Nanobody designs against a Chloroflexota molybdenum cofactor biosynthesis protein

A tyrosine on a β-strand was the most distinctive residue of this site, where it met side chains from two of the starting nanobody's loops. The target was a molybdenum cofactor biosynthesis protein from an unclassified Chloroflexota bacterium, and the sequence used may be a single domain of it. All structures and binding outcomes here were computed, and none was measured.

Target sequence: MINLTASILTISDRSYAGTRPDSAGPKIIELLKTKNIAIINYAIVPDEIDLITKKLSEWINEGSSRIIFTTGGTGFAPRDNTPEATKLVIEKETPGISEYIRKKSAEITPHAILSRGISGISKTTLIINLPGSPKAACESIEFIINVLPHAVELIMEDSNSEKNH

Starting nanobody (VHH): QVQLQESGGGLVQAGGSLRLSCAASRSNSRIIYWNWYRQPPGMQRELVATIFSDDSKFYADSVKGRFTISRDRARNTVYLQMNSLKPEDTGVYYCNALVFPYRTGEAKHYWGQGTQVTVSS

Predicted structure:
Amino acid sequence: MINLTASILTISDRSYAGTRPDSAGPKIIELLKTKNIAIINYAIVPDEIDLITKKLSEWINEGSSRIIFTTGGTGFAPRDNTPEATKLVIEKETPGISEYIRKKSAEITPHAILSRGISGISKTTLIINLPGSPKAACESIEFIINVLPHAVELIMEDSNSEKNH
Amino acid sequence: QVQLQESGGGLVQAGGSLRLSCAASRSNSRIIYWNWYRQPPGMQRELVATIFSDDSKFYADSVKGRFTISRDRARNTVYLQMNSLKPEDTGVYYCNALVFPYRTGEAKHYWGQGTQVTVSS
Repeated sequence: MINLTASILTISDRSYAGTRPDSAGPKIIELLKTKNIAIINYAIVPDEIDLITKKLSEWINEGSSRIIFTTGGTGFAPRDNTPEATKLVIEKETPGISEYIRKKSAEITPHAILSRGISGISKTTLIINLPGSPKAACESIEFIINVLPHAVELIMEDSNSEKNH
Repeated sequence: QVQLQESGGGLVQAGGSLRLSCAASRSNSRIIYWNWYRQPPGMQRELVATIFSDDSKFYADSVKGRFTISRDRARNTVYLQMNSLKPEDTGVYYCNALVFPYRTGEAKHYWGQGTQVTVSS
């Protein structure tokens, strides 16, 4: 079994300011630990594109996380810019992951179609935007958890093929 | 800044019990979870048990039913009660925690120095 590693980035003005504790990040971490996924990094940043991209780039360049989950900033509010920040750091879009999350979430609530979350690859890291609510974020992970080991294998195999040339 | 200190290791015969403790030096940090890891001789470090801030718990399959993780919030201490010990439980046991040390927006892993557990057959 491949030992997956993940980092969690919460995007929330209120959680960063300390006026509302982050509940989504810890619930995601708890879920991932029960799936034997190692937690590398956890941080909270405000809803500002430059701070989001900076943190994502730091973790991508660090190279210790096979997966980065973001939570928050995927709705229609003026400061919801997580997908836009994510687009600035990804090199390959992986739209099937985000489409599947939305499709499965819509079976639970029609409000799921209002999510603007995306996913993509940068270097050897897969970035996946999750909803901001703890329940929806954990459900989203459950929908896709079974394909994540294979996705990481493919990303790492491509990297290894480049080295072998 | 958080410092972790393990205690309670030692030599014990198979079938015996030990209780490990891990005390944290500061309580004004937000702890996301505590872990116990172990490193058997010549092998990689492996996760044994986790306790989260809401007291939910996770155990490796090899220790379920024999080990219990718990904590004392007032003493800022986590425990590992190890019953029905086997020779394969021998190793260095490490306390680990994921913590927001200064409300800086980024959590860090903190590790203790480890405590030796030796289970004789």

Residues are numbered sequentially along each chain, not by an antibody convention. In the starting model, the binder's CDR3 lay along the target strand from Tyr42 to Ile44, while CDR1 and CDR2 covered a helix bearing Lys27, Ile29, Glu30, Lys33 and Thr34. Each variant was made from the running best, initially the starting design, and compared with it.

Variant 1. The short version for Phe100Leu was better predicted binding. In the binder's CDR3, Phe100 had rested against the target's Tyr42 and Ile44. The smaller leucine kept only Tyr42, while the binder's Ile32 picked up a contact with the target's Pro26. Leucine can still offer a nonpolar surface to a tyrosine ring, and its reduced bulk may have let CDR1 settle closer, although the contacts did not establish that. The edit was carried forward.

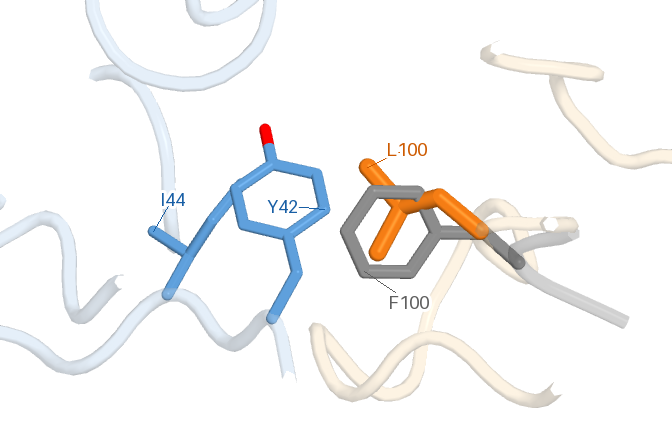
Phe100Leu beside the target's Tyr42 and Ile44, with the old side chain in gray, the new one in orange and target residues in blue. These views use one predicted model apiece and draw its polar contacts as dashes; some don't hold up in repeat predictions, and the text doesn't count them.

Variant 2. Once Leu100Pro was made, the predicted interaction with the target was severely undermined. Leu100 had leaned on the target's Tyr42, but with proline no reliable binding pose emerged. Proline is also nonpolar, yet it has little reach, lacks an amide hydrogen and restricts the backbone, so it may have distorted CDR3. Leucine stayed.

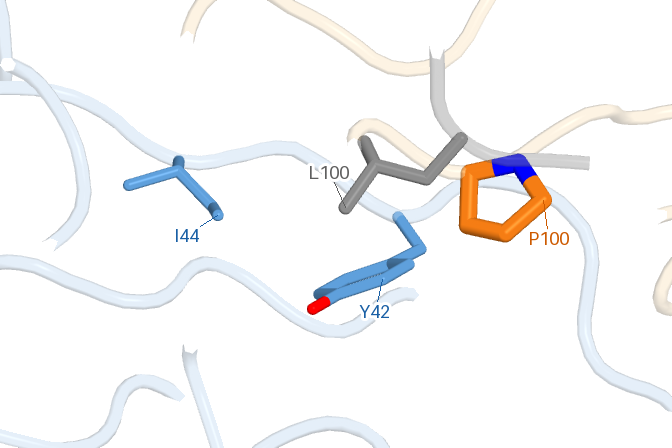
Leu100Pro, shown with the target's Tyr42 and Ile44.

Variant 3. Gly105Met was worth a look, because it greatly improved predicted binding. Gly105, in CDR3, had offered just a main-chain hydrogen bond to the target's Ile44. Methionine preserved that bond and laid its side chain against the target's Tyr16 and Ile44. A flexible, nonpolar chain suits such aromatic and aliphatic neighbours, and the gain probably came from covering surface that glycine had left bare. This variant became the running best.

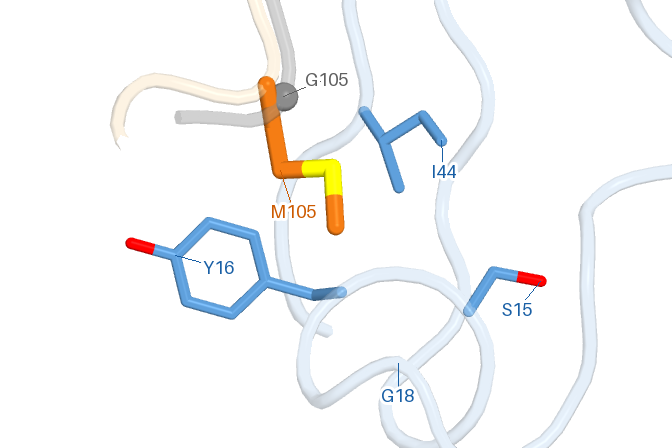
Gly105Met among the target's Ser15, Tyr16, Gly18 and Ile44.

Variant 4. For Leu100Lys, the short version was much worse modelled binding. The nanobody took up a different pose, in which Lys100 touched the target's Asp50 and formed a salt bridge with it, in place of leucine's contact with Tyr42. A charge was probably unwelcome at the original nonpolar contact, and the new ion pair evidently did not make up for the change in pose. The edit was dropped.

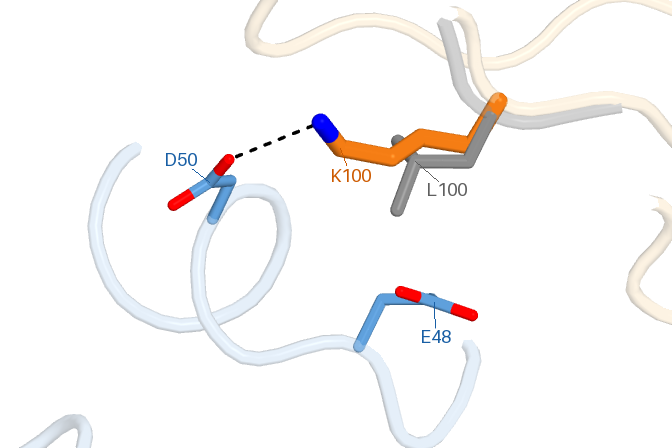
Leu100Lys near the target's Glu48 and Asp50, with the previous binder superimposed on the new pose.

Variant 5. Once Ser53Tyr, Leu98Arg and Met105Val were made together, the modelled interaction was badly weakened. Ser53, in CDR2, had lacked a stable partner. In CDR3, Leu98 had only grazed the target's Ile29, Ile39 and Tyr42, while Met105 had covered Tyr16 and Ile44. The variant could not be placed with confidence. Arginine may have brought charge into a nonpolar patch, valine may have been too short, or tyrosine too bulky, but these effects could not be separated. None of the edits was kept.

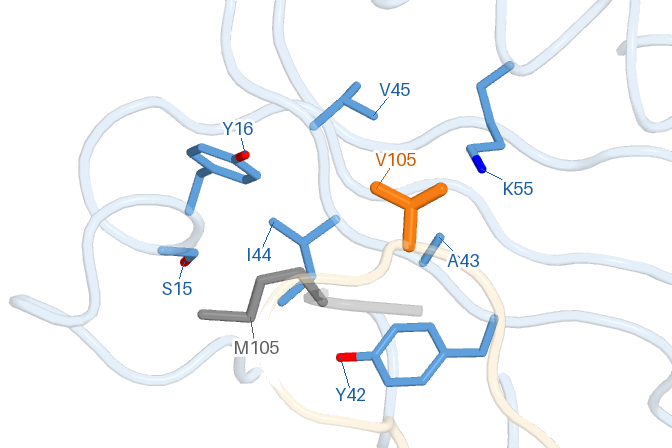
Met105Val, superimposed on the earlier design's pose, with target residues including Tyr16, Tyr42 and Ile44.

Variant 6. Arg103Asp was worth a look, because it hardly moved predicted binding. Neither side chain held a lasting contact with the target from this CDR3 position, which probably explains why reversing the charge mattered so little. Elsewhere, the binder's His109 lost its hydrogen bond to the backbone of the target's Ile39, at no evident net cost. The running best retained arginine.

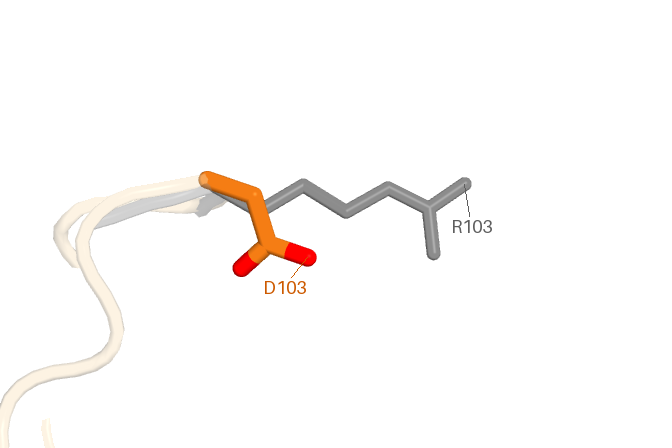
Arg103Asp, with no target residue near enough to be drawn.

Variant 7. The short version for Glu106Asn was that binding was predicted to be far weaker. Glu106, in CDR3, had lain against the target's Ala43 and formed a salt bridge with Lys55, despite the like charge of the target's Glu58 nearby. With asparagine, the model found no dependable pose. Being shorter and neutral, asparagine could not reproduce the ion pair, which suggested that attraction to Lys55 had outweighed any repulsion from Glu58. Glutamate stayed.

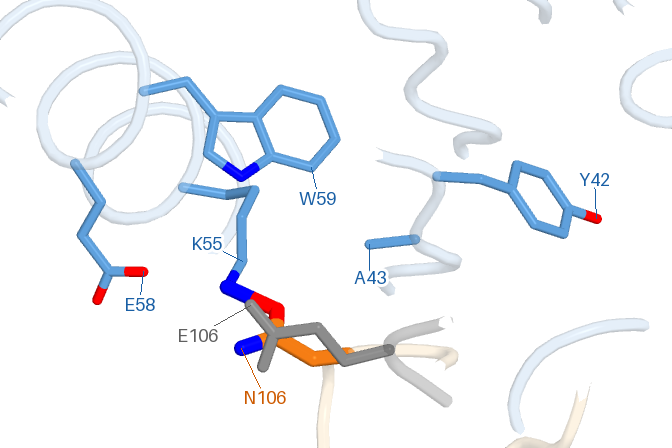
Glu106Asn, shown with target residues including Ala43, Lys55 and Glu58.

Variant 8. Once Ala107Pro was made, the computed interaction deteriorated sharply. Ala107, in CDR3, had both touched the target's Tyr42 and shared a backbone-to-backbone hydrogen bond with it, and no convincing complex was obtained after the edit. Proline cannot donate a backbone hydrogen bond and fits poorly into paired strands, so it probably disrupted the alignment of CDR3 along the target. It was not retained.

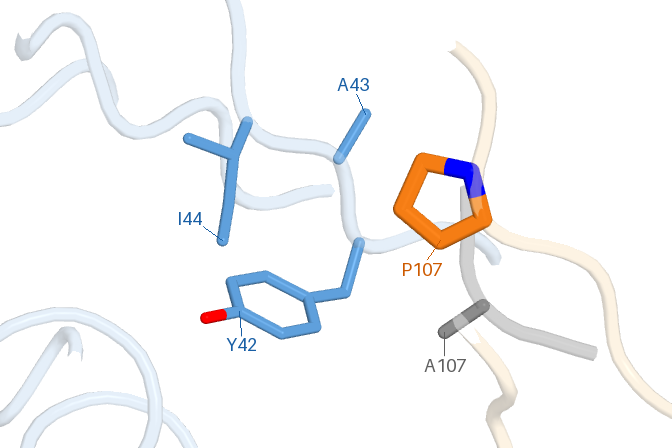
Ala107Pro beside the target's Tyr42, Ala43 and Ile44.

Variant 9. The combination of Phe52Leu, Leu98Phe and Met105Leu was worth a look, because it strongly impaired predicted binding. In CDR2, Leu52 still met the target's Glu30 and Lys33. In CDR3, Phe98 pressed on Ile29, Ile39 and Tyr42, which leucine had only brushed, and Leu105 kept methionine's contacts with Tyr16 and Ile44, including the backbone bond. The losses lay elsewhere in CDR2, where Thr50 left the target's Lys33, Asp54 lost its salt bridge to Lys27, and Ser56 lost its hydrogen bond to Glu30. The binder's Ser53 bonded to Glu30 instead, and its Arg30 gained a contact with the target's Pro26. The new side chain shapes may have shifted CDR2 on the helix, but no single edit could be blamed, and all were discarded.

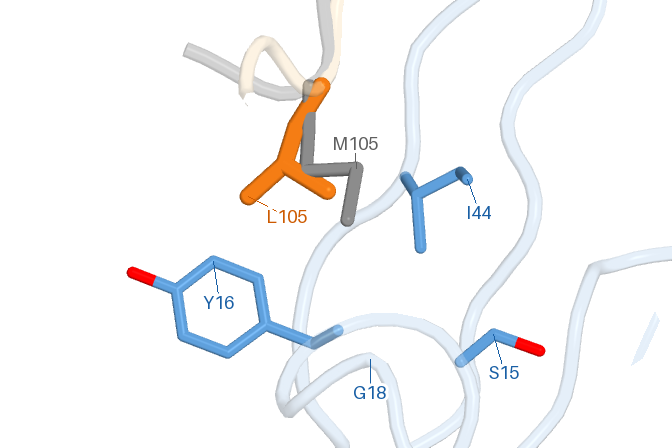
Met105Leu among the target's Ser15, Tyr16, Gly18 and Ile44.

Variant 10. For Glu106Trp, the short version was much poorer computed binding. Glutamate's contact with the target's Ala43 and its salt bridge with Lys55 gave way to a complex with no well-defined pose. A large aromatic ring thus served no better than the small, polar asparagine. Both edits removed the negative charge, which strengthened the inference that pairing with Lys55 mattered, although tryptophan may also have crowded the site. Glutamate again stayed.

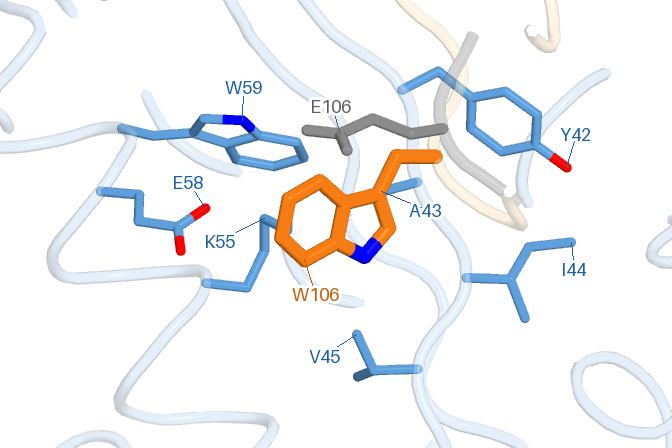
Glu106Trp, shown with target residues including Ala43, Lys55, Glu58 and Trp59.

Variant 11. Once Tyr33Arg, Phe52Trp and Leu100Asp were made together, the expected interaction was heavily undermined. The binder's Tyr33, in CDR1, had lain on the target's Ile29 and Lys33, Phe52 on Glu30 and Lys33, and Leu100 on Tyr42. The variant yielded no trustworthy pose. Arginine could have repelled the target's Lys33, tryptophan could have been too large, and aspartate put a charge where lysine had already fared badly. Their individual shares were unknown, and none was carried forward.

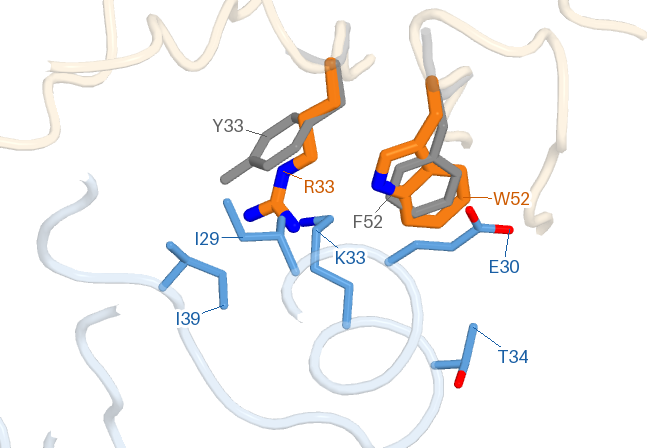
Tyr33Arg and Phe52Trp, superimposed on the earlier design's pose, with the target's Ile29, Glu30, Lys33, Thr34 and Ile39.

Variant 12. Ser53Lys was worth a look, because it greatly reduced predicted binding. Neither serine nor lysine made a persistent contact with the target from this CDR2 position, so the contacts did not explain the result. An effect on loop shape or on longer-range electrostatics was possible but unproven. Serine was retained.

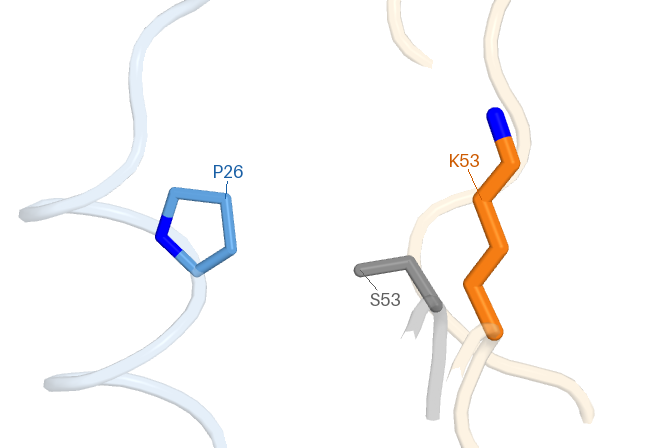
Ser53Lys, shown with the target's Pro26.

Variant 13. The short version for Ser56His, Phe58Met and His109Tyr together was better predicted binding. In CDR2, His56 rested against the target's Glu30, replacing serine's hydrogen bond, and Met58 kept phenylalanine's contact with Thr34 while also reaching Lys33. In CDR3, Tyr109 hydrogen-bonded to the backbone of the target's Ile39, as histidine had. The binder's Ile32 and Thr50 lost their contacts with Ile29 and Lys33, respectively. Histidine's ring and methionine's flexible chain may have fitted the helix surface better, but no edit was tested alone. All three entered the running best.

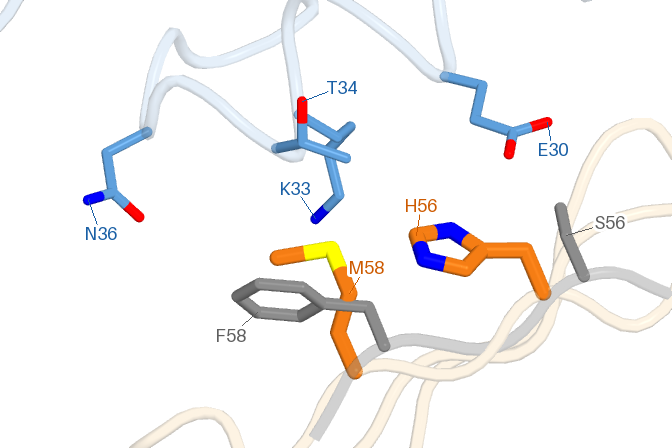
Phe58Met and Ser56His beside the target's Glu30, Lys33, Thr34 and Asn36.

Variant 14. Once Phe52Asp was made, the predicted interaction was drastically weakened. Phe52 had spanned the target's Glu30 and Lys33, and without it no credible pose was found. Although both target residues are charged, their side chains have nonpolar stems on which a ring can rest. Aspartate probably gave up that packing and repelled Glu30, whatever attraction it had for Lys33. Phenylalanine stayed.

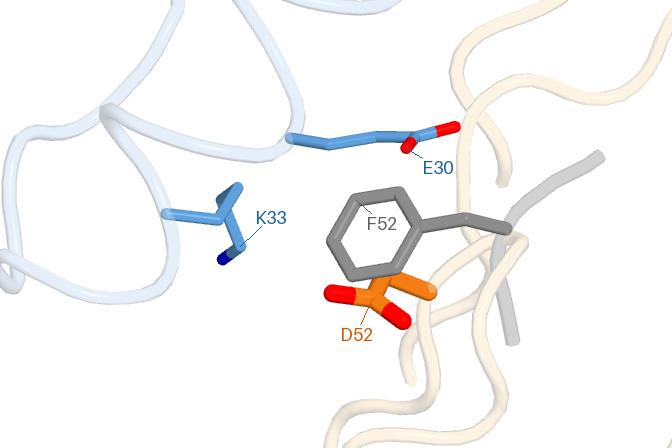
Phe52Asp beside the target's Glu30 and Lys33.

Variant 15. Tyr33Phe was worth a look, because it left predicted binding essentially unchanged. The binder's Phe33 lay on the target's Ile29 and Lys33 just as tyrosine had, suggesting that the ring made this contact and the hydroxyl added little. The binder's Ile32 and Thr50 regained their contacts with Ile29 and Lys33, without a clear benefit. The running best kept tyrosine.

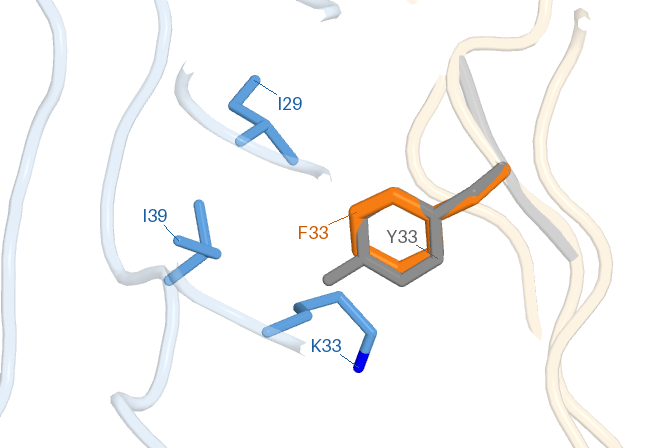
Tyr33Phe among the target's Ile29, Lys33 and Ile39.

The best design overall was variant 13, which carried Phe100Leu, Gly105Met, Ser56His, Phe58Met and His109Tyr. It was predicted to bind far better than the starting nanobody, and its interface was modelled with confidence.

Final sequence: QVQLQESGGGLVQAGGSLRLSCAASRSNSRIIYWNWYRQPPGMQRELVATIFSDDHKMYADSVKGRFTISRDRARNTVYLQMNSLKPEDTGVYYCNALVLPYRTMEAKYYWGQGTQVTVSS

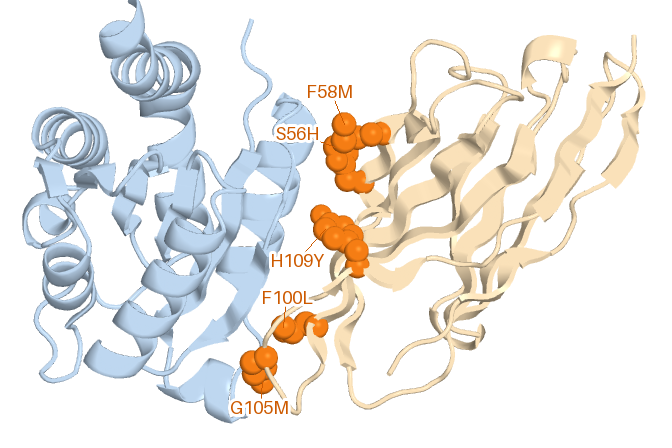
The whole final complex, with the target in pale blue, the binder in pale orange and side chains that differ from the start as orange spheres.

Along the target's strand, the predictions favored a CDR3 whose backbone bonded to Tyr42 and Ile44 through binder positions 107 and 105. They favored methionine at 105 to cover Tyr16 and Ile44, glutamate at 106 to pair with Lys55, a small residue such as the original alanine at 107, and nonpolar leucine at 100 against Tyr42. Binder position 103 tolerated either charge.

On the target's helix, they favored aromatic rings at binder positions 33 and 52, lying over Ile29, Glu30 and Lys33, with either tyrosine or phenylalanine serving at 33. Histidine at 56, methionine at 58 and tyrosine at 109 were supported only as a set. The final model also kept the binder's Asp54 paired with Lys27 and its Arg30 bonded to the backbone of Asp22, though neither position was edited. The changes to avoid, on these predictions, were proline at 100 or 107, a charge at 100, loss of the acid at 106, aspartate at 52 and lysine at 53.